Client: The target is the Rho-binding antiterminator from Lysobacter, with this sequence: MRCAPLAGSSPGQPRGELTMTRTYVPIDCEFHDVLEAAATLRRIVAIDHLDDGGNRRVVDARIADLFARDGAEYMRLDDGSLIRLDRIVSIDDAQRSAFERAPA

The starting minibinder is: NPHFFPFAFLREQGVSRYDFQRRLHEFLDEVEEPSLEKIREFLREFLRERGVSPGNIERFADNFLDKFGDRLLQ

Structure prediction before any mutation:
Amino acid sequence: MRCAPLAGSSPGQPRGELTMTRTYVPIDCEFHDVLEAAATLRRIVAIDHLDDGGNRRVVDARIADLFARDGAEYMRLDDGSLIRLDRIVSIDDAQRSAFERAPA
Amino acid sequence: NPHFFPFAFLREQGVSRYDFQRRLHEFLDEVEEPSLEKIREFLREFLRERGVSPGNIERFADNFLDKFGDRLLQ
């Protein structure tokens, strides 16, 4: 992991939300940039991810927002749903694991 | 340049991603016949207003548009 610090994502300012699953691990900065670009472009992307139950899901949506809350980072989709960034497998052709091969 | 990370660069300059996204979308909603040059002019003004040096502005604009420019016009 090499994306630090994230000024709007500082873990020192929680807003009281707890995750009841795995502790959030910050994603790679290059992959974060891919997500931010997709949100900025307002394009529909295919988001392959793991839901809260660990089930693989693919949705087609626009990323309405990217934000940090309680030490974790999320995307909000245009249908209002949230995906924690470290649960993303891929967006379109961009595989998150491809950005996390080298140890930091 | 696959090693340039535009949004990490903005964070290092103290520029809010939310502010950038909002202003860019407002610009794209207003502009008639968007083009790479019009977006570059927006990027220059946006970053100048936030105190980014001219050299860093051009570096950002070159790399941002190289990486995302075609998709912004699509």
């Amino acid at each position: 992991m090499r994306c630090a610090p994230l000024a709007g994502s500082s873990p020192g300012q929680p807003r009281g939300e707890l995750t009841m699953t795995r502790t959030y691990v910050p994603i790679d900065c290059e992959f974060h940039d891919v997500l931010e670009a997709a949100a900025t472009l307002r394009r529909i992307v295919a988001i392959d991810h793991l839901d809260d139950g660990g089930n693989r899901r693919v949705v087609d949506a626009r990323i309405a927002d990217l934000f940090a809350r309680d030490g974790a980072e999320y995307m909000r989709l245009d249908d209002g749903s949230l995906i924690r960034l470290d649960r993303i497998v891929s967006i379109d052709d961009a595989q998150r694991s491809a950005f996390e091969r080298a140890p930091a | 340049n696959p090693h340039f990370f535009p949004f990490a660069f903005l964070r290092e300059q103290g520029v809010s991603r939310y502010d950038f996204q909002r202003r860019l979308h407002e610009f794209l909603d207003e502009v008639e016949e968007p083009s790479l040059e019009k977006i570059r002019e927006f990027l220059r003004e946006f970053l100048r207003e936030r105190g980014v040096s001219p050299g860093n502005i051009e570096r950002f604009a070159d790399n941002f548009l190289d990486k995302f420019g075609d998709r912004l016009l699509q």

Consultant: Every structure and binding outcome here comes from computational prediction rather than measurement.

Client: What does the binder mutation P2V do to binding?

Consultant: Nothing notable; predicted binding holds steady. The binder's P2 sits in a loop and only grazes the target's E30, and valine finds no lasting contact. The starting design remains the incumbent, the one each mutant has to beat.

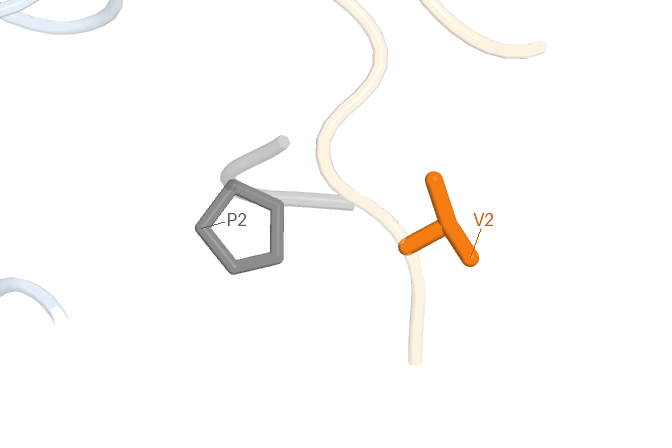
P2V, with the old side chain gray and the new one orange; target residues, blue when drawn, are too distant to appear. Each close-up shows one of several predicted models, with close polar atoms joined by dashes; the text goes by what most predictions agree on, which may be fewer bonds.

Client: Does the H25N mutant outperform the incumbent?

Consultant: No, they are predicted to perform alike, so H25 stays. On the binder's second helix, this histidine hydrogen-bonds to the backbone of target T40 and rests against target R42. Asparagine keeps only the R42 contact. A new hydrogen bond from binder Y18 to target D65 may help offset the loss.

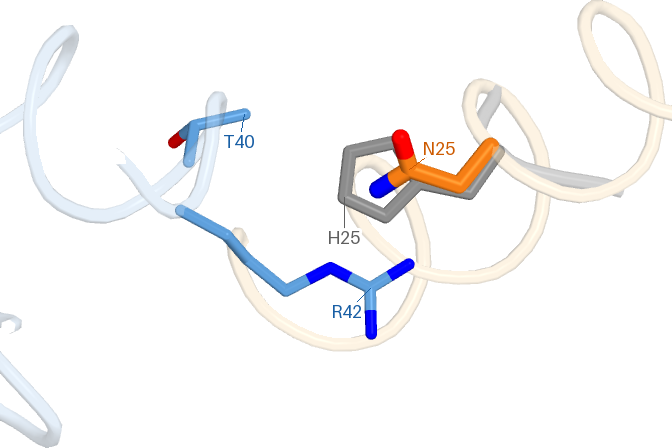
H25N beside target T40 and R42.

Client: Assume Q74Y is introduced. Is binding predicted to drop?

Consultant: No, it's predicted to stay level, and the incumbent stands. Neither side chain holds a contact with the target from this position at the binder's tail. Elsewhere, binder Q21 loses its hydrogen bond to the backbone of target A39, at no apparent cost.

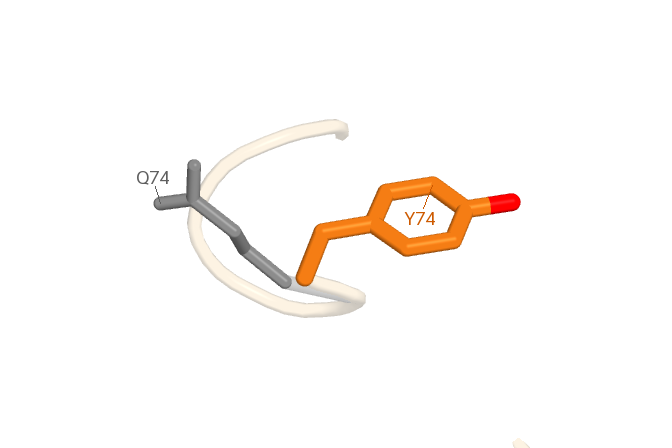
Q74Y, with no target residue near enough to draw.

Client: What does P6F do to binding?

Consultant: It weakens predicted binding, so P6 stays. This proline, in the binder's first helix, only brushes target D33. The mutant cannot be placed reliably on the target, so there are no new contacts to interpret. Proline may help shape the start of the helix, or phenylalanine may be too bulky there.

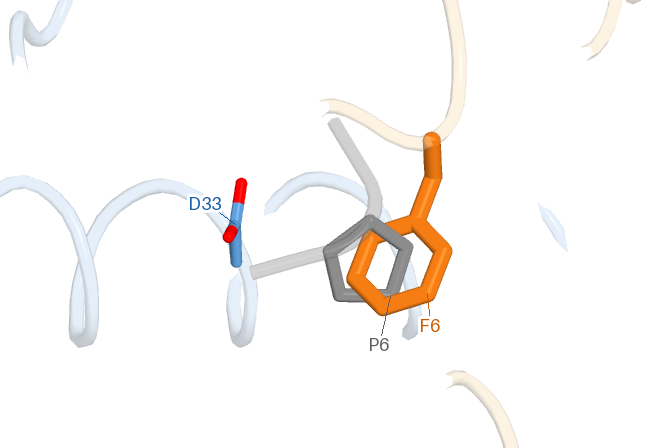
P6F beside target D33.

Client: Does the F20Y mutant bind better than the incumbent?

Consultant: No, the two are expected to bind similarly, and F20 stays. From the binder's second helix, it lightly touches target T40, while tyrosine makes no stable contact. The salt bridge from binder R17 to target E36 also disappears without shifting the outcome.

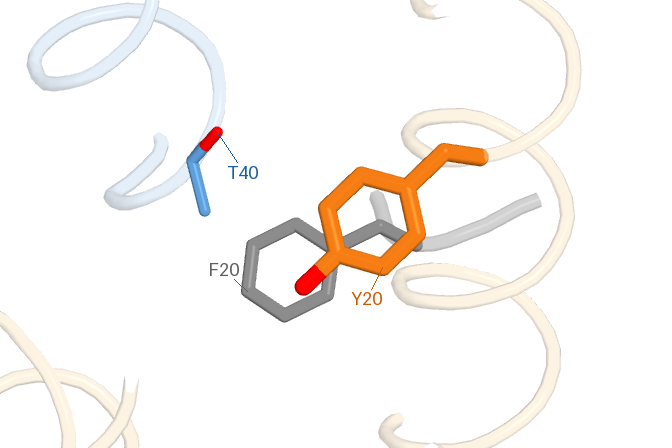
F20Y beside target T40.

Client: Suppose Y18R goes in. Is binding predicted to fall?

Consultant: No, it's predicted to rise, and this mutant becomes the incumbent. The tyrosine, on the binder's second helix, has no steady partner on the target. Arginine lies against target D65 and forms a salt bridge with it. That pairing of opposite charges seems to outweigh both the nearby positive charge of target R76 and the loss of binder Q21's hydrogen bond to the target backbone.

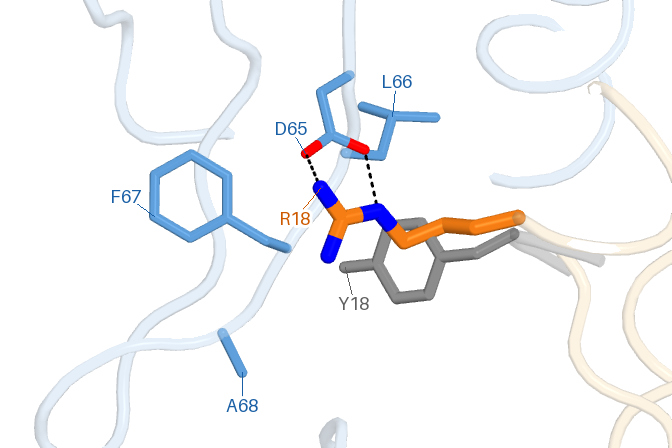
Y18R with target D65, L66, F67 and A68.

Client: What does F5D/F68Y/R71E do to binding?

Consultant: It greatly strengthens predicted binding, and all three mutations carry forward. On the binder's fourth helix, R71 sits near a like charge, target R43. Glutamate turns that into a salt bridge while still leaning on target L41. On the same helix, F68Y moves the ring's contact from target A37 to L41. In the binder's loop, F5D trades packing against target C29 and E30 for contact with D33, an unpromising meeting of two acids. Binder R11 also gains a salt bridge to target D33, and binder F7 gains contact with target T40. The charge reversal is an appealing explanation, but no mutant isolates it, so the credit belongs to the set.

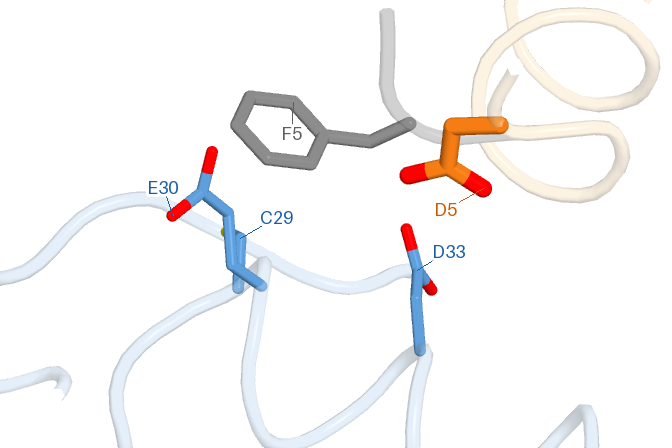
F5D with target C29, E30 and D33.

Client: Does the F7Y mutant outperform this incumbent?

Consultant: No, it is predicted to underperform badly, so F7 stays. From the binder's first helix, the phenylalanine lies across target D33, E36, A37 and T40. Tyrosine hydrogen-bonds to T40 but keeps its packing only against E36, and the bridge from binder R11 to target D33 breaks. The added hydroxyl probably stops the ring from seating against the target helix, a loss that a hydrogen bond does not repay.

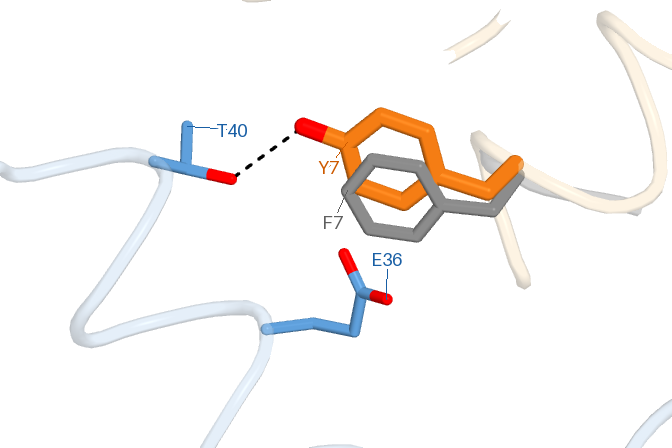
F7Y beside target E36 and T40.

Client: Assume A8S/R11K/L72Y is introduced. Is binding predicted to drop?

Consultant: Yes, it's predicted to drop steeply, and none of the three is kept. In the incumbent's first helix, A8 skims target D33, while R11 bridges to that acid and touches target C3. Binder L72, on the fourth helix, rests against target L41. The mutant has no trustworthy bound arrangement, so contacts cannot show which mutation does the damage.

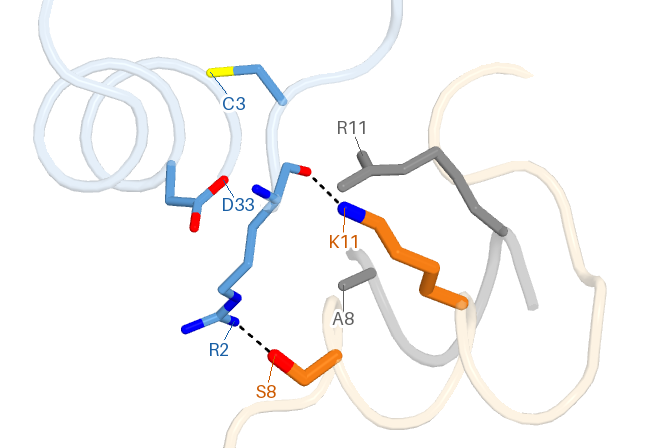
R11K and A8S with target R2, C3 and D33.

Client: What does A8I do on its own?

Consultant: It sharply weakens predicted binding, so A8 stays. Isoleucine, like alanine, only skims target D33, but the salt bridge from binder R11 to that residue is lost. This small change in contacts hardly explains so large a fall. A bulky, branched side chain may disturb how the first helix sits.

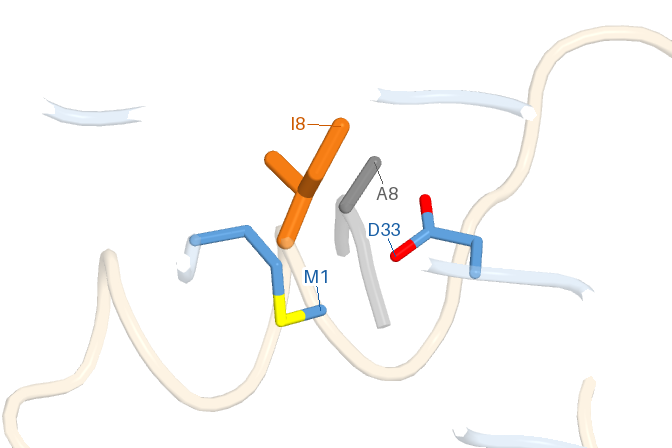
A8I with target M1 and D33.

Client: Does the Q21R mutant beat the incumbent?

Consultant: Yes, it is predicted to bind better, and it takes over as incumbent. The glutamine, on the binder's second helix, makes only glancing contact with target E36, A39, T40 and A64. Arginine lies along A39 and T40 and forms salt bridges with target E36 and D65. Its long stem and positive tip appear well matched to a patch where small residues sit beside acids. Binder F7 also reaches target L41, and binder R17 gains a hydrogen bond to target H32.

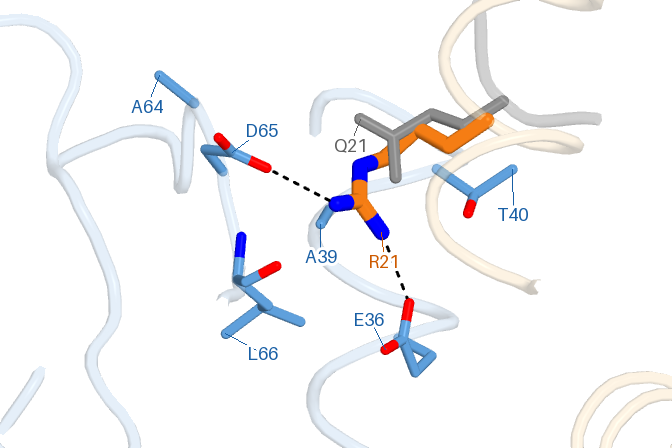
Q21R with target E36, A39, T40 and D65.

Client: If H25Q is introduced, is binding expected to drop?

Consultant: No, it's expected to stay level, and H25 remains. Glutamine preserves histidine's hydrogen bond to the backbone of target T40 and its contact with target R42, adding a hydrogen bond to the backbone of target A39. However, it no longer packs against T40, and binder R17 lets go of target H32. The gains and losses may cancel.

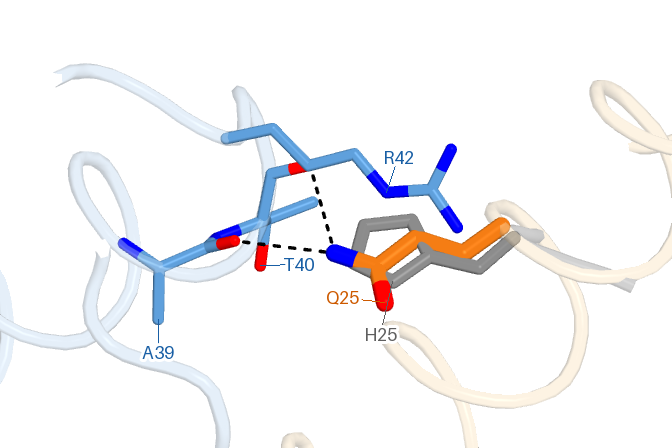
H25Q with target A39, T40 and R42.

Client: And what does H25R do?

Consultant: Nothing notable; computed binding holds steady, so the incumbent stands. Arginine gives up the hydrogen bond to target T40 and brings a like charge close to target R42, yet still lies against it. Histidine, asparagine, glutamine and arginine all keep that R42 contact and fare alike, which suggests the hydrogen bond is dispensable.

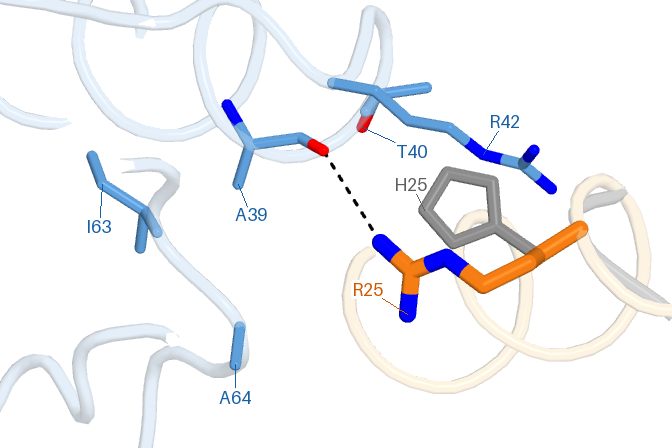
H25R with target A39, T40, R42, I63 and A64.

Client: Does the R17L/R18H/H25R mutant outperform the incumbent?

Consultant: No, its predicted binding is far weaker, and it is set aside. All three mutations lie on the binder's second helix. R17L removes a hydrogen bond to target H32 and a salt bridge to D33, leaving leucine against target D33 and E36. R18H exchanges the bridge to target D65 for a hydrogen bond and packing with E36. Binder F7 also loses contact with target D33 and E36. H25R again sits against target R42 and is tolerated alone, so suspicion falls on the other two mutations or on the combination.

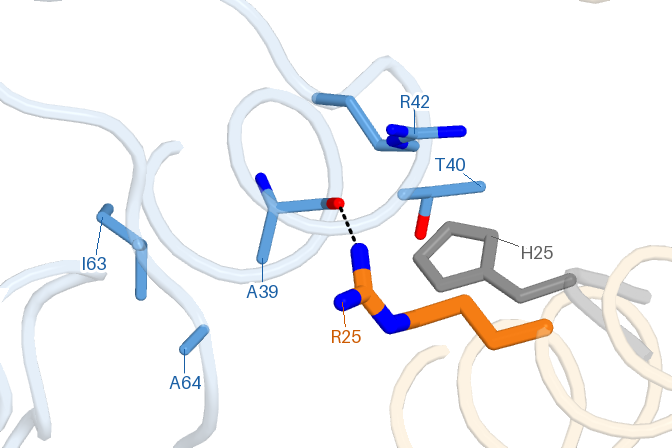
H25R in the triple mutant, with target A39, T40, R42, I63 and A64.

Client: Assume Y68W is introduced. Is binding predicted to drop?

Consultant: No, it's predicted to stay level, and Y68 is retained. The larger ring, on the binder's fourth helix, covers target A37 as well as L41, but binder F7 loses contact with target T40 and L41. The two aromatic residues may be competing for the same small surface.

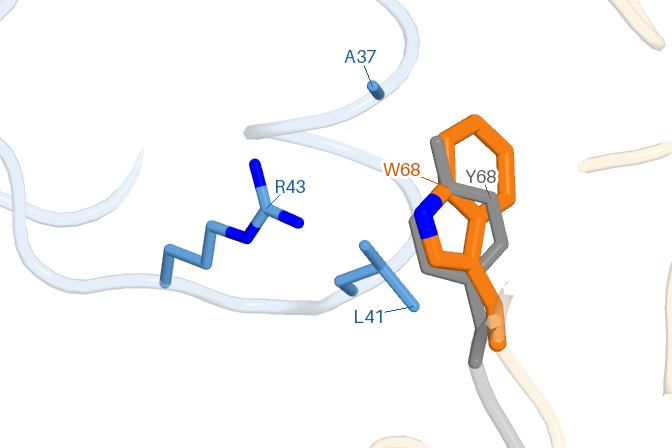
Y68W with target A37, L41 and R43.

Client: What does R11N do to binding?

Consultant: Very little, by prediction, so R11 stays. On the binder's first helix, arginine touches target C29 and bridges to D33, whereas the shorter asparagine holds on to nothing. A new salt bridge from binder R22 to target D65 may compensate. Since the R11 bridge can go at no clear cost, its loss alone is unlikely to explain F7Y or A8I.

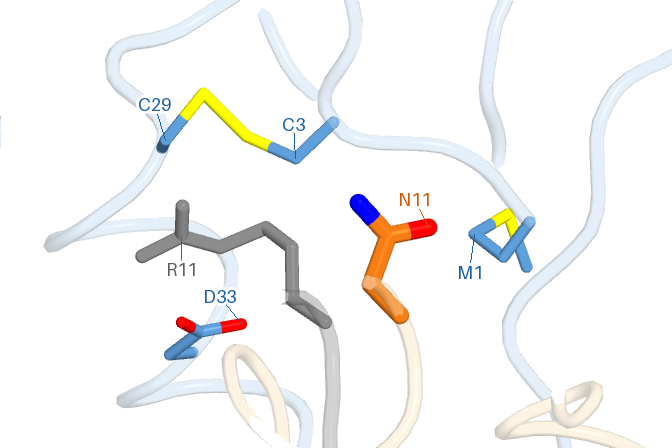
R11N with target M1, C3, C29 and D33.

Client: Does the R21P mutant bind better than the incumbent?

Consultant: No, it is predicted to bind much more weakly, and R21 stays. Proline still touches target T40, but loses the contact with target A39 and the salt bridges to E36 and D65. It also lacks the backbone hydrogen that a helix uses for bonding, so it may distort the binder's second helix as well.

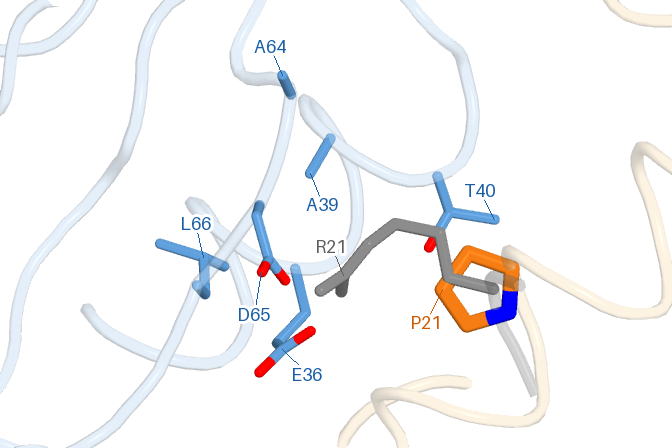
R21P with target E36, A39, T40 and D65.

Client: Suppose R17L goes in alone. Is binding predicted to fall?

Consultant: Yes, it's predicted to fall a long way, so the incumbent stands. Leucine keeps the contact with target E36 but loses the hydrogen bond to H32 and the bridge to D33. As in the triple mutant containing it, binder F7 comes away from target D33 and E36. This mutation could therefore be enough to account for that earlier result.

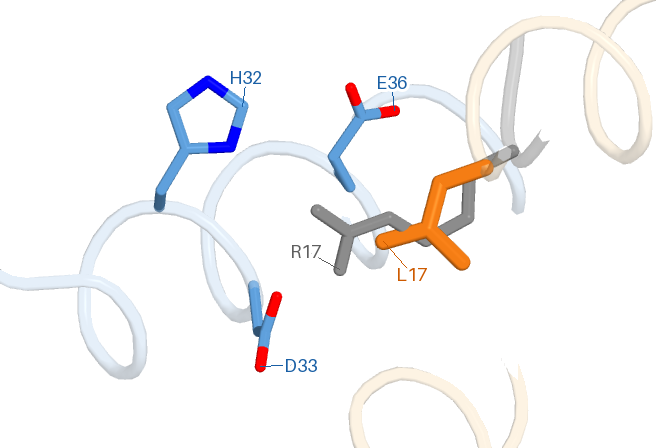
R17L with target H32, D33 and E36.

Client: What does R17A do to binding?

Consultant: Nothing notable; modelled binding holds steady, and R17 is retained. Alanine, like leucine, touches target E36 and loses the polar contacts with H32 and D33, so those losses alone cannot explain R17L. With alanine, though, binder F7 stays against target D33 and E36, giving up only L41. The likelier reading is that leucine's branched, nonpolar bulk fits poorly beside these acids and unseats F7.

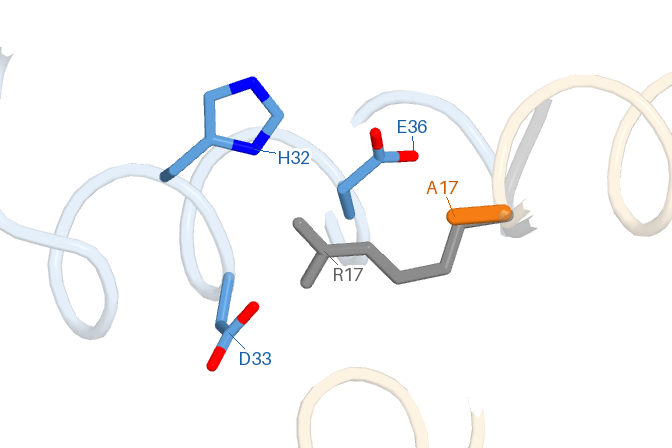
R17A with target H32, D33 and E36.

Client: Which design comes out best overall?

Consultant: The one carrying F5D/Y18R/Q21R/F68Y/R71E, which is predicted to bind far better than the start and has a confidently modelled interface. Its sequence is: NPHFDPFAFLREQGVSRRDFRRRLHEFLDEVEEPSLEKIREFLREFLRERGVSPGNIERFADNFLDKYGDELLQ

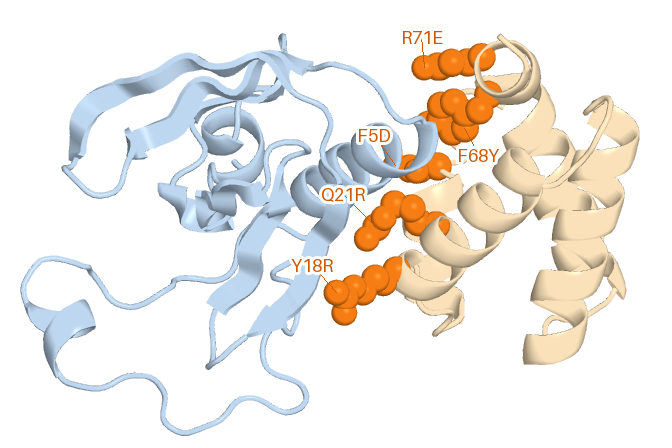
The whole final complex, with the target pale blue, the binder pale orange and the side chains that differ from the start as orange spheres.

Client: So what does this target want from a binder?

Consultant: The predictions favor a snug nonpolar center with complementary charges around it. At the center is phenylalanine at binder position 7, lying along target D33, E36, A37, T40 and L41. Binder L72 and an aromatic residue at 68, either tyrosine or tryptophan, add cover for target L41.

Around that center, they favor arginine at binder positions 18 and 21, both pairing with target D65 and the latter also with E36. Acids face the target's basic loop, with binder D29 meeting R42 and binder E71 meeting R43, although E71's benefit is seen only together with D5 and Y68. Binder position 25 accepts several polar side chains, 11 tolerates asparagine and 17 tolerates alanine, so a modelled hydrogen bond or salt bridge is not always a needed one.

On the binder, the predictions argue against tyrosine at 7, added bulk beside it as in P6F or A8I, leucine at 17 and proline at 21. They favor keeping F7 seated and reaching the target's acids with long, positive side chains from the second helix.